# Editing a minibinder against a histidine triad domain protein

The target is a histidine triad domain protein from the Terrabacteria group.

Target sequence: MDDCIFCKLAQGAIPTDMVYQNEQAAAFKDAHPLAPVHVLVVPKTHHENILDGVDGQLLAGMLDCVEHVVDTCGVRESGFRIVANTGDDAGQTVHHLHWHILGGHRLSDTLA

Starting binder sequence: RYKRAEIIVDGVIYTTVDVERKKNYMKVSFRNSDGNYVDAIRKKDGEIFIFEWRPGEIVRIYSEEKYRELYDRVREVFREQ

All structures and binding outcomes here are computed rather than measured, and they may be mistaken.

## Y to L at position 37 and F to Y at position 49

Does the variant with these two edits bind less well than its parent, the starting design? Yes, less well, by prediction. In the parent, binder Y37 rests against target H32, and binder F49 against target K8 and I14. The variant cannot be placed reliably on the target, and neither edit can be singled out. Both are dropped.

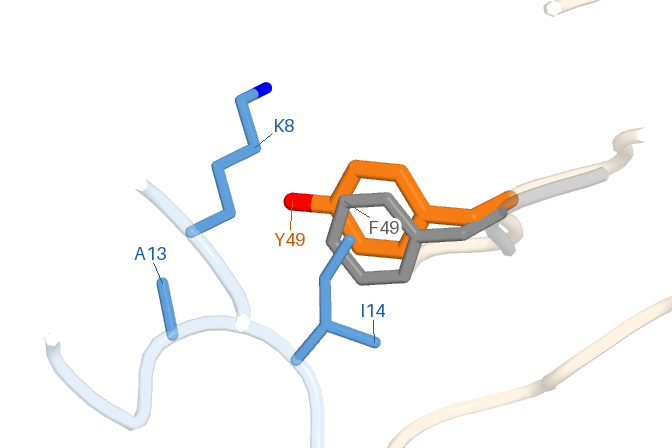
F to Y at position 49, with the old side chain gray, the new one orange, and target K8, A13 and I14 blue. In every panel, a dashed line is a polar contact in that particular model; the description keeps to bonds found in a majority of the models.

## P to Y at position 55

After this loop edit, does the binder hold the target more or less avidly? Far more avidly, the prediction says. The proline lay against target L34, which the tyrosine only grazes. Nearby, binder E57 leaves target T93 and gains a hydrogen bond to target H100. Removing the rigid proline may let the loop reposition E57. This variant becomes the parent.

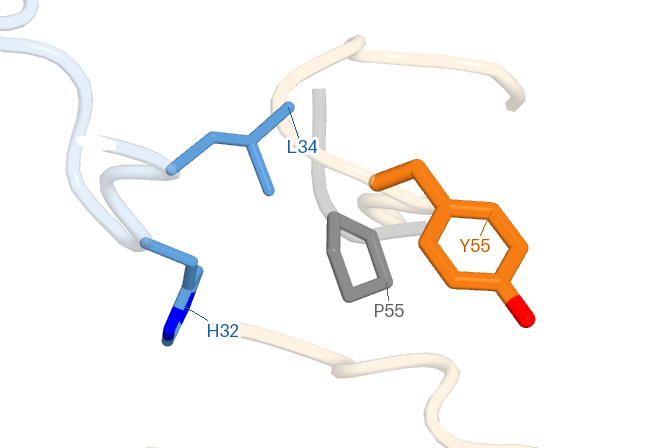
P to Y at position 55, beside target H32 and L34.

## Y to L at position 37

Is this edit on its own better, worse or a tie? Far worse, as computed. Binder Y37, on strand 4, lies against target H32, whereas the leucine variant has no dependable bound structure to inspect. A flat aromatic ring plausibly suits the histidine better than a branched side chain does. Y37 stays.

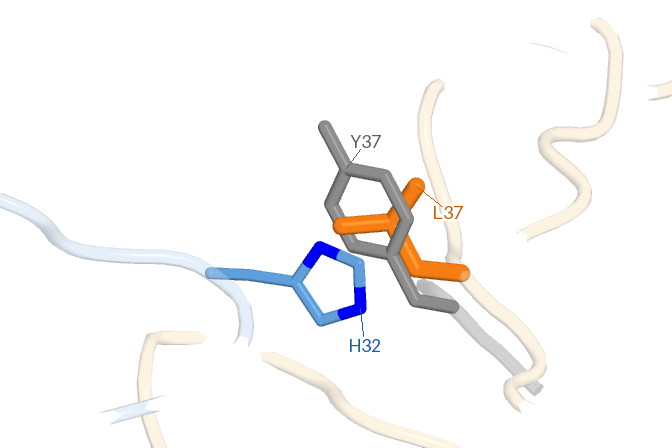
Y to L at position 37, beside target H32.

## E to S at position 57

Does the variant with serine here bind less well than the parent? Yes, it is predicted to bind much less well. From strand 6, binder E57 hydrogen-bonds to target N85, H98 and H100. Serine scarcely reaches the histidines and is probably too short to replace the carboxylate. A new contact between binder V59 and target T93 does not compensate, and E57 is kept.

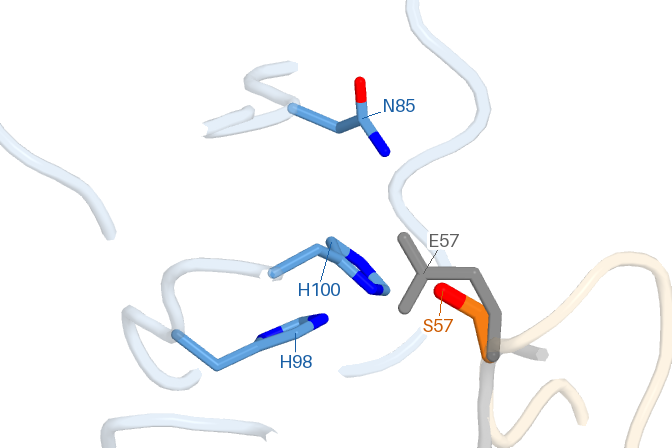
E to S at position 57, with target N85, H98 and H100.

## W to Y at position 53

With this smaller aromatic on strand 5, is binding more or less avid? Much less avid, as modelled. Binder W53 spreads across target D30, A31, H32 and L40, while tyrosine keeps only A31 and H32. The breadth of the indole seems to matter. Although binder V59 again picks up target T93, the edit is discarded.

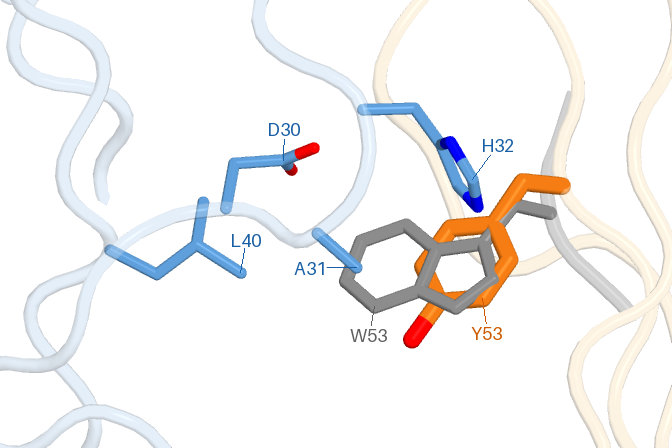
W to Y at position 53, with target D30, A31, H32 and L40.

## Y to T at position 37 and F to V at position 49

Would you call this variant better, worse or a tie? The prediction is worse, by a wide margin. Small branched side chains replace the rings that met target H32 and I14, and no trustworthy bound arrangement emerges. Lost aromatic surface is a reasonable guess at the cause, though each edit's share is unknown. The parent stands.

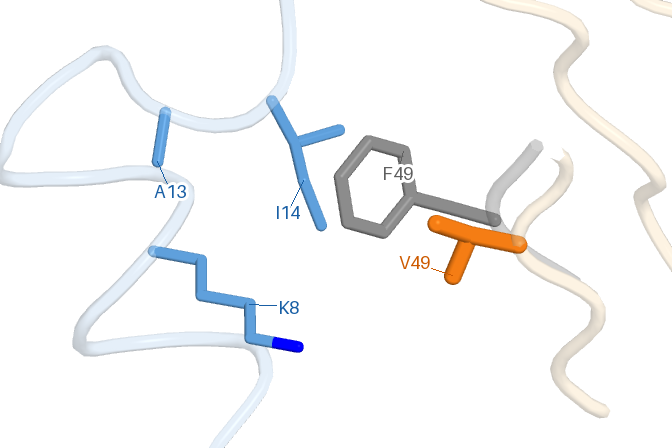
F to V at position 49, with target K8, A13 and I14.

## I to L at position 61

Does the leucine variant bind less well than the parent? No, it is predicted to bind better. On strand 6, binder I61 touched target I5 and V94, while L61 keeps I5 and trades V94 for K8. Leucine is the same size but branches farther from the backbone, which may fit the target helix bearing I5 and K8 more snugly. L61 is carried forward.

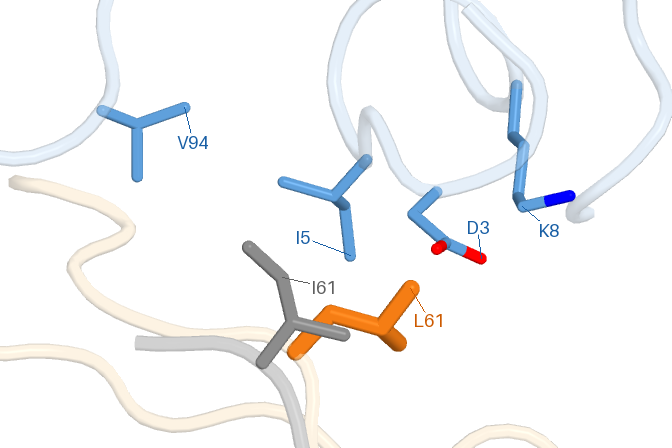
I to L at position 61, with target D3, I5, K8 and V94.

## Y to L at position 37, with L61 in place

After this edit to the new parent, is the target held more or less avidly? Far less avidly, by computation. This time binder L37 is seen touching target H32, as the tyrosine did, so contact alone appears insufficient. Binder E57 also stops packing against target H100, hinting at an effect beyond the edited site. The tyrosine remains.

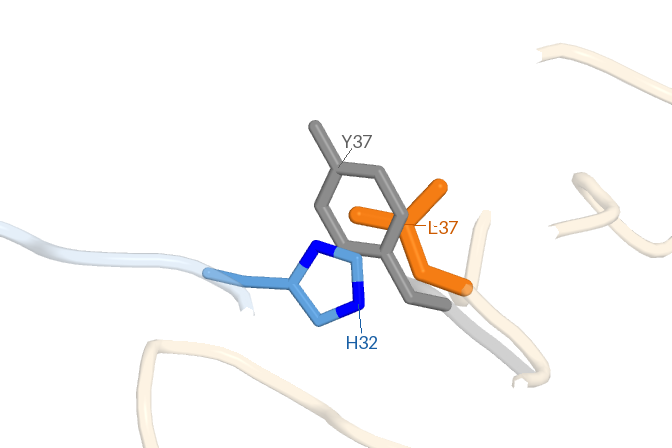
Y to L at position 37, next to target H32.

## Y to L at position 37 and R to K at position 73

Which word fits this pair: better, worse or tie? Worse, and the predicted loss is large. Binder L37 still meets target H32, while position 73, in the binder's helix, has no lasting contact as either arginine or lysine. Since the leucine alone fares badly in this parent, it is the likely cause. Neither edit is kept.

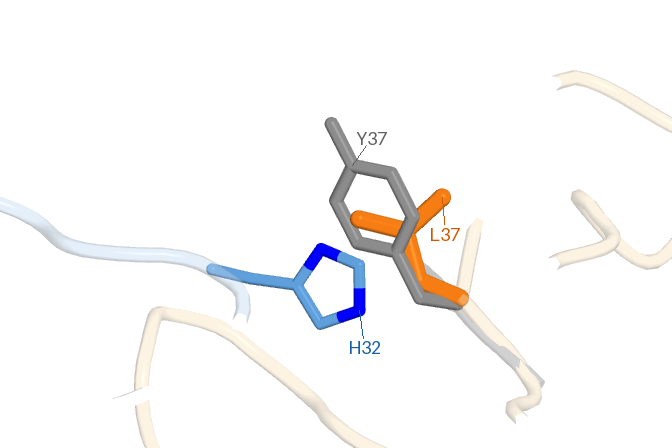
Y to L at position 37, shown with target H32.

## Y to F at position 25 and S to Q at position 29

Does the variant with these strand 3 edits bind less well than the parent? Yes, weaker binding is expected. Binder F25 sits against target P15 just as Y25 did, and binder Q29 presses on target H32, which the serine only brushed. These contacts do not explain the loss or show which edit causes it. Both are set aside.

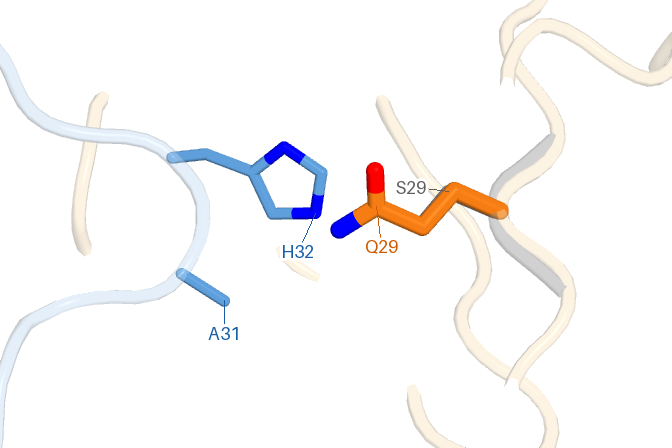
S to Q at position 29, with target A31 and H32.

## K to Y at position 43

After this strand 4 edit, does the binder bind more or less avidly? Much less avidly, it seems from the prediction. Binder K43 donates a hydrogen bond to the backbone of target A13 and lies along target P15. The variant's placement is uncertain, so we can only infer that a stiff ring cannot do both jobs. The lysine stays.

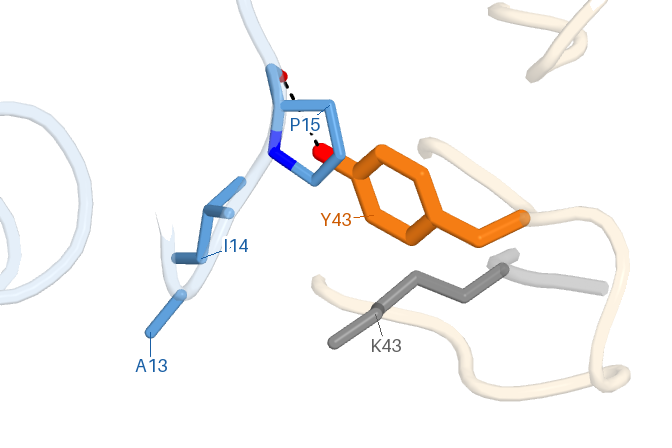
K to Y at position 43, with target A13, I14 and P15.

## K to R at position 43

And is arginine here better, worse or a tie? About a tie in predicted binding. Binder R43 preserves both the hydrogen bond to the backbone of target A13 and the contact with target P15. A long, flexible chain ending in a positively charged donor appears to be what counts. With no clear gain, the parent keeps K43.

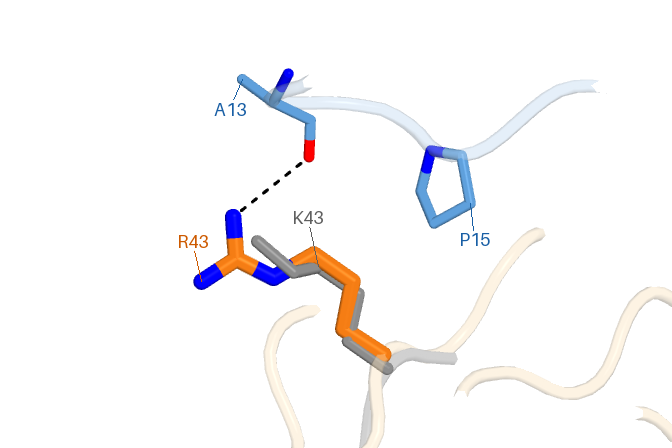
K to R at position 43, with target A13 and P15.

## E to R at position 57

Does the variant with this charge reversal bind less well than the parent? Yes, far less well, as modelled. Binder R57 gives up the glutamate's hydrogen bonds to target N85, H98 and H100, and instead lies against target G91 and bonds to its backbone. Together with the serine result, this suggests that the site needs the reach and hydrogen-bond acceptors of glutamate. E57 remains.

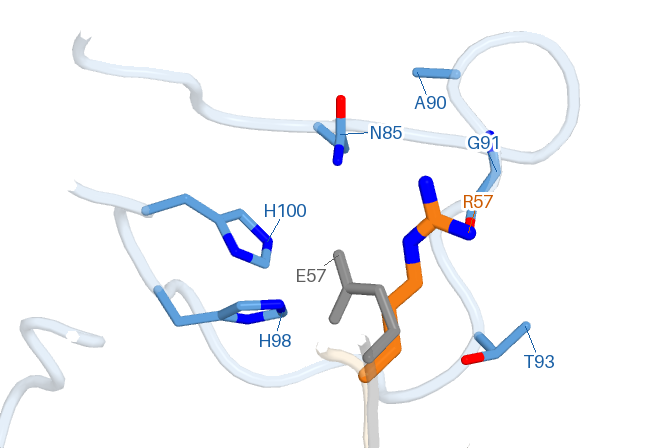
E to R at position 57, with target N85, A90, G91, T93, H98 and H100.

## W to Y at position 53, with L61 in place

In this parent, does tyrosine make binding more or less avid? Less avid, by prediction. Once more it keeps target A31 and H32 but loses D30 and L40. Packing also lapses between binder F49 and target K8, and between binder E57 and target H100, so the tryptophan may help seat the wider interface. It is retained.

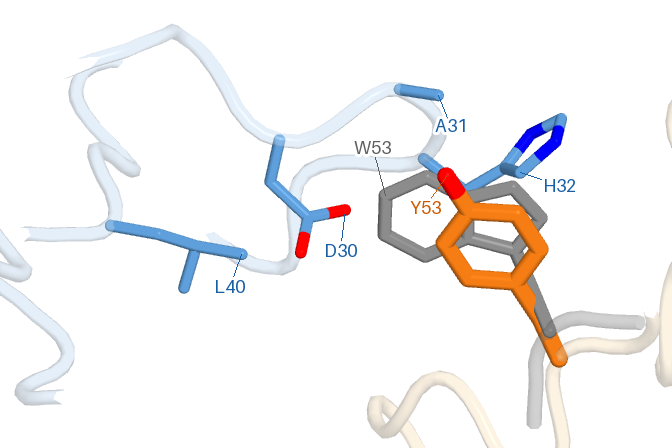
W to Y at position 53, beside target D30, A31, H32 and L40.

## F to Y at position 49 and F to L at position 51

Do these strand 5 edits come out better, worse or tied? Roughly tied, as computed. Binder Y49 keeps target I14 but lets go of K8, while position 51 shifts from target I5 to I14. This largely hydrophobic patch may tolerate some rearrangement, or the edits may offset each other. The parent is unchanged.

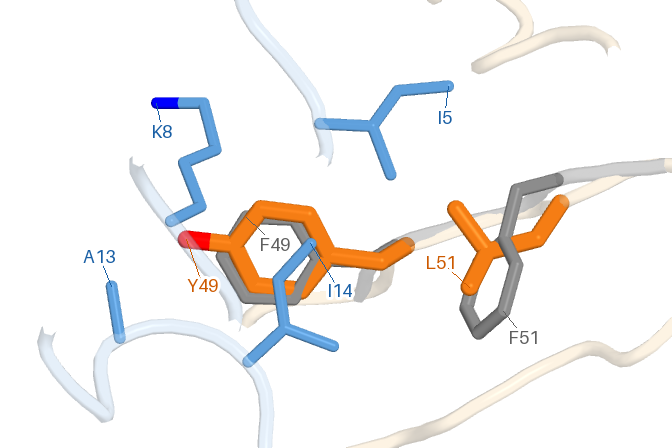
F to Y at position 49 and F to L at position 51, with target I5, K8, A13 and I14.

## W to H at position 53

Does the histidine variant bind less well than the parent? Yes, its predicted binding is weaker. Binder H53 touches target D30 and H32 and even adds a hydrogen bond to D30, but it loses A31 and L40. As with tyrosine, a smaller ring covers less of the site, and the polar bond apparently cannot make up for that. W53 stays.

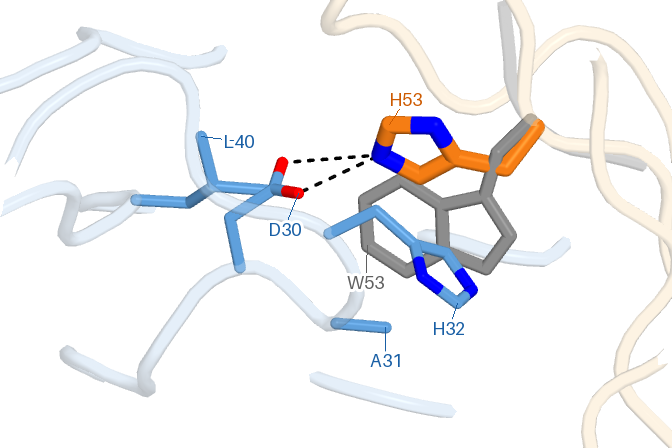
W to H at position 53, with target D30, A31, H32 and L40.

## F to Y at position 51 and Y to E at position 55

After these edits, does the binder hold the target more or less avidly? More avidly, the prediction suggests. Binder Y51 keeps the phenylalanine's contact with target I5 and extends to I14. Binder E55, like the tyrosine before it, only skims target L34. The wider contact at position 51 could explain the gain, but no variant separates the edits. Both are kept.

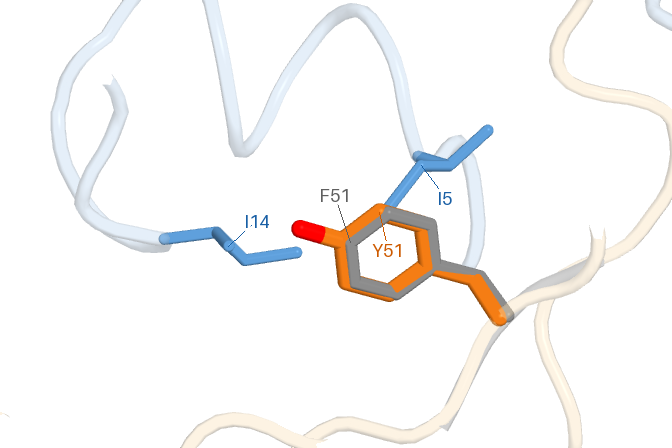
F to Y at position 51, with target I5 and I14.

## What this target wants from a binder

That variant is the best overall, and it is predicted to bind far better than the start. It differs by F to Y at position 51, P to E at position 55 and I to L at position 61.

Final binder sequence: RYKRAEIIVDGVIYTTVDVERKKNYMKVSFRNSDGNYVDAIRKKDGEIFIYEWREGEIVRLYSEEKYRELYDRVREVFREQ

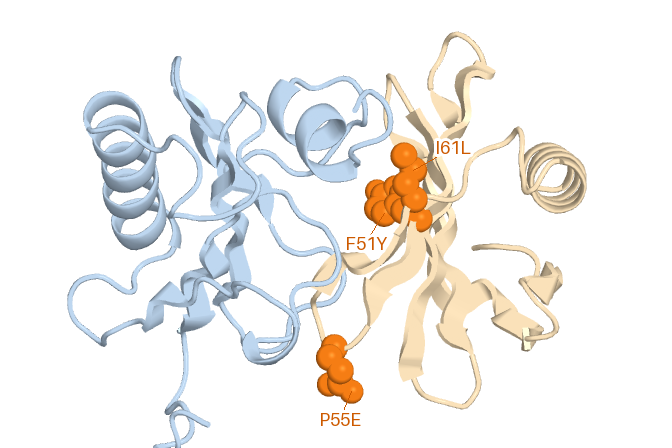
The whole final complex, with the target pale blue, the binder pale orange, and side chains that differ from the start as orange spheres.

The predictions favor aromatic rings around target H32: tyrosine at binder position 37 and the broad tryptophan at 53, which also covers target D30 and A31. They favor glutamate at 57, hydrogen-bonding to target H98 and H100, and lysine or arginine at 43, reaching the backbone of target A13. Binder D39 also hydrogen-bonds to target H32, though no variant tests it.

Along target I5, K8 and I14, the favored binder side chains are hydrophobic or aromatic: F49, Y51 and L61, with some apparent latitude at 49 and 51. At loop position 55, the better designs carry tyrosine or glutamate with hardly any target contact, which suggests that avoiding proline matters more than touching target L34.

The predictions argue against leucine at 37, smaller rings at 53, serine or arginine at 57 and tyrosine at 43. They also disfavor T37 paired with V49, and F25 paired with Q29. An added contact does not by itself improve predicted binding, and every gain here leaves binder Y37, K43, W53 and E57 in place.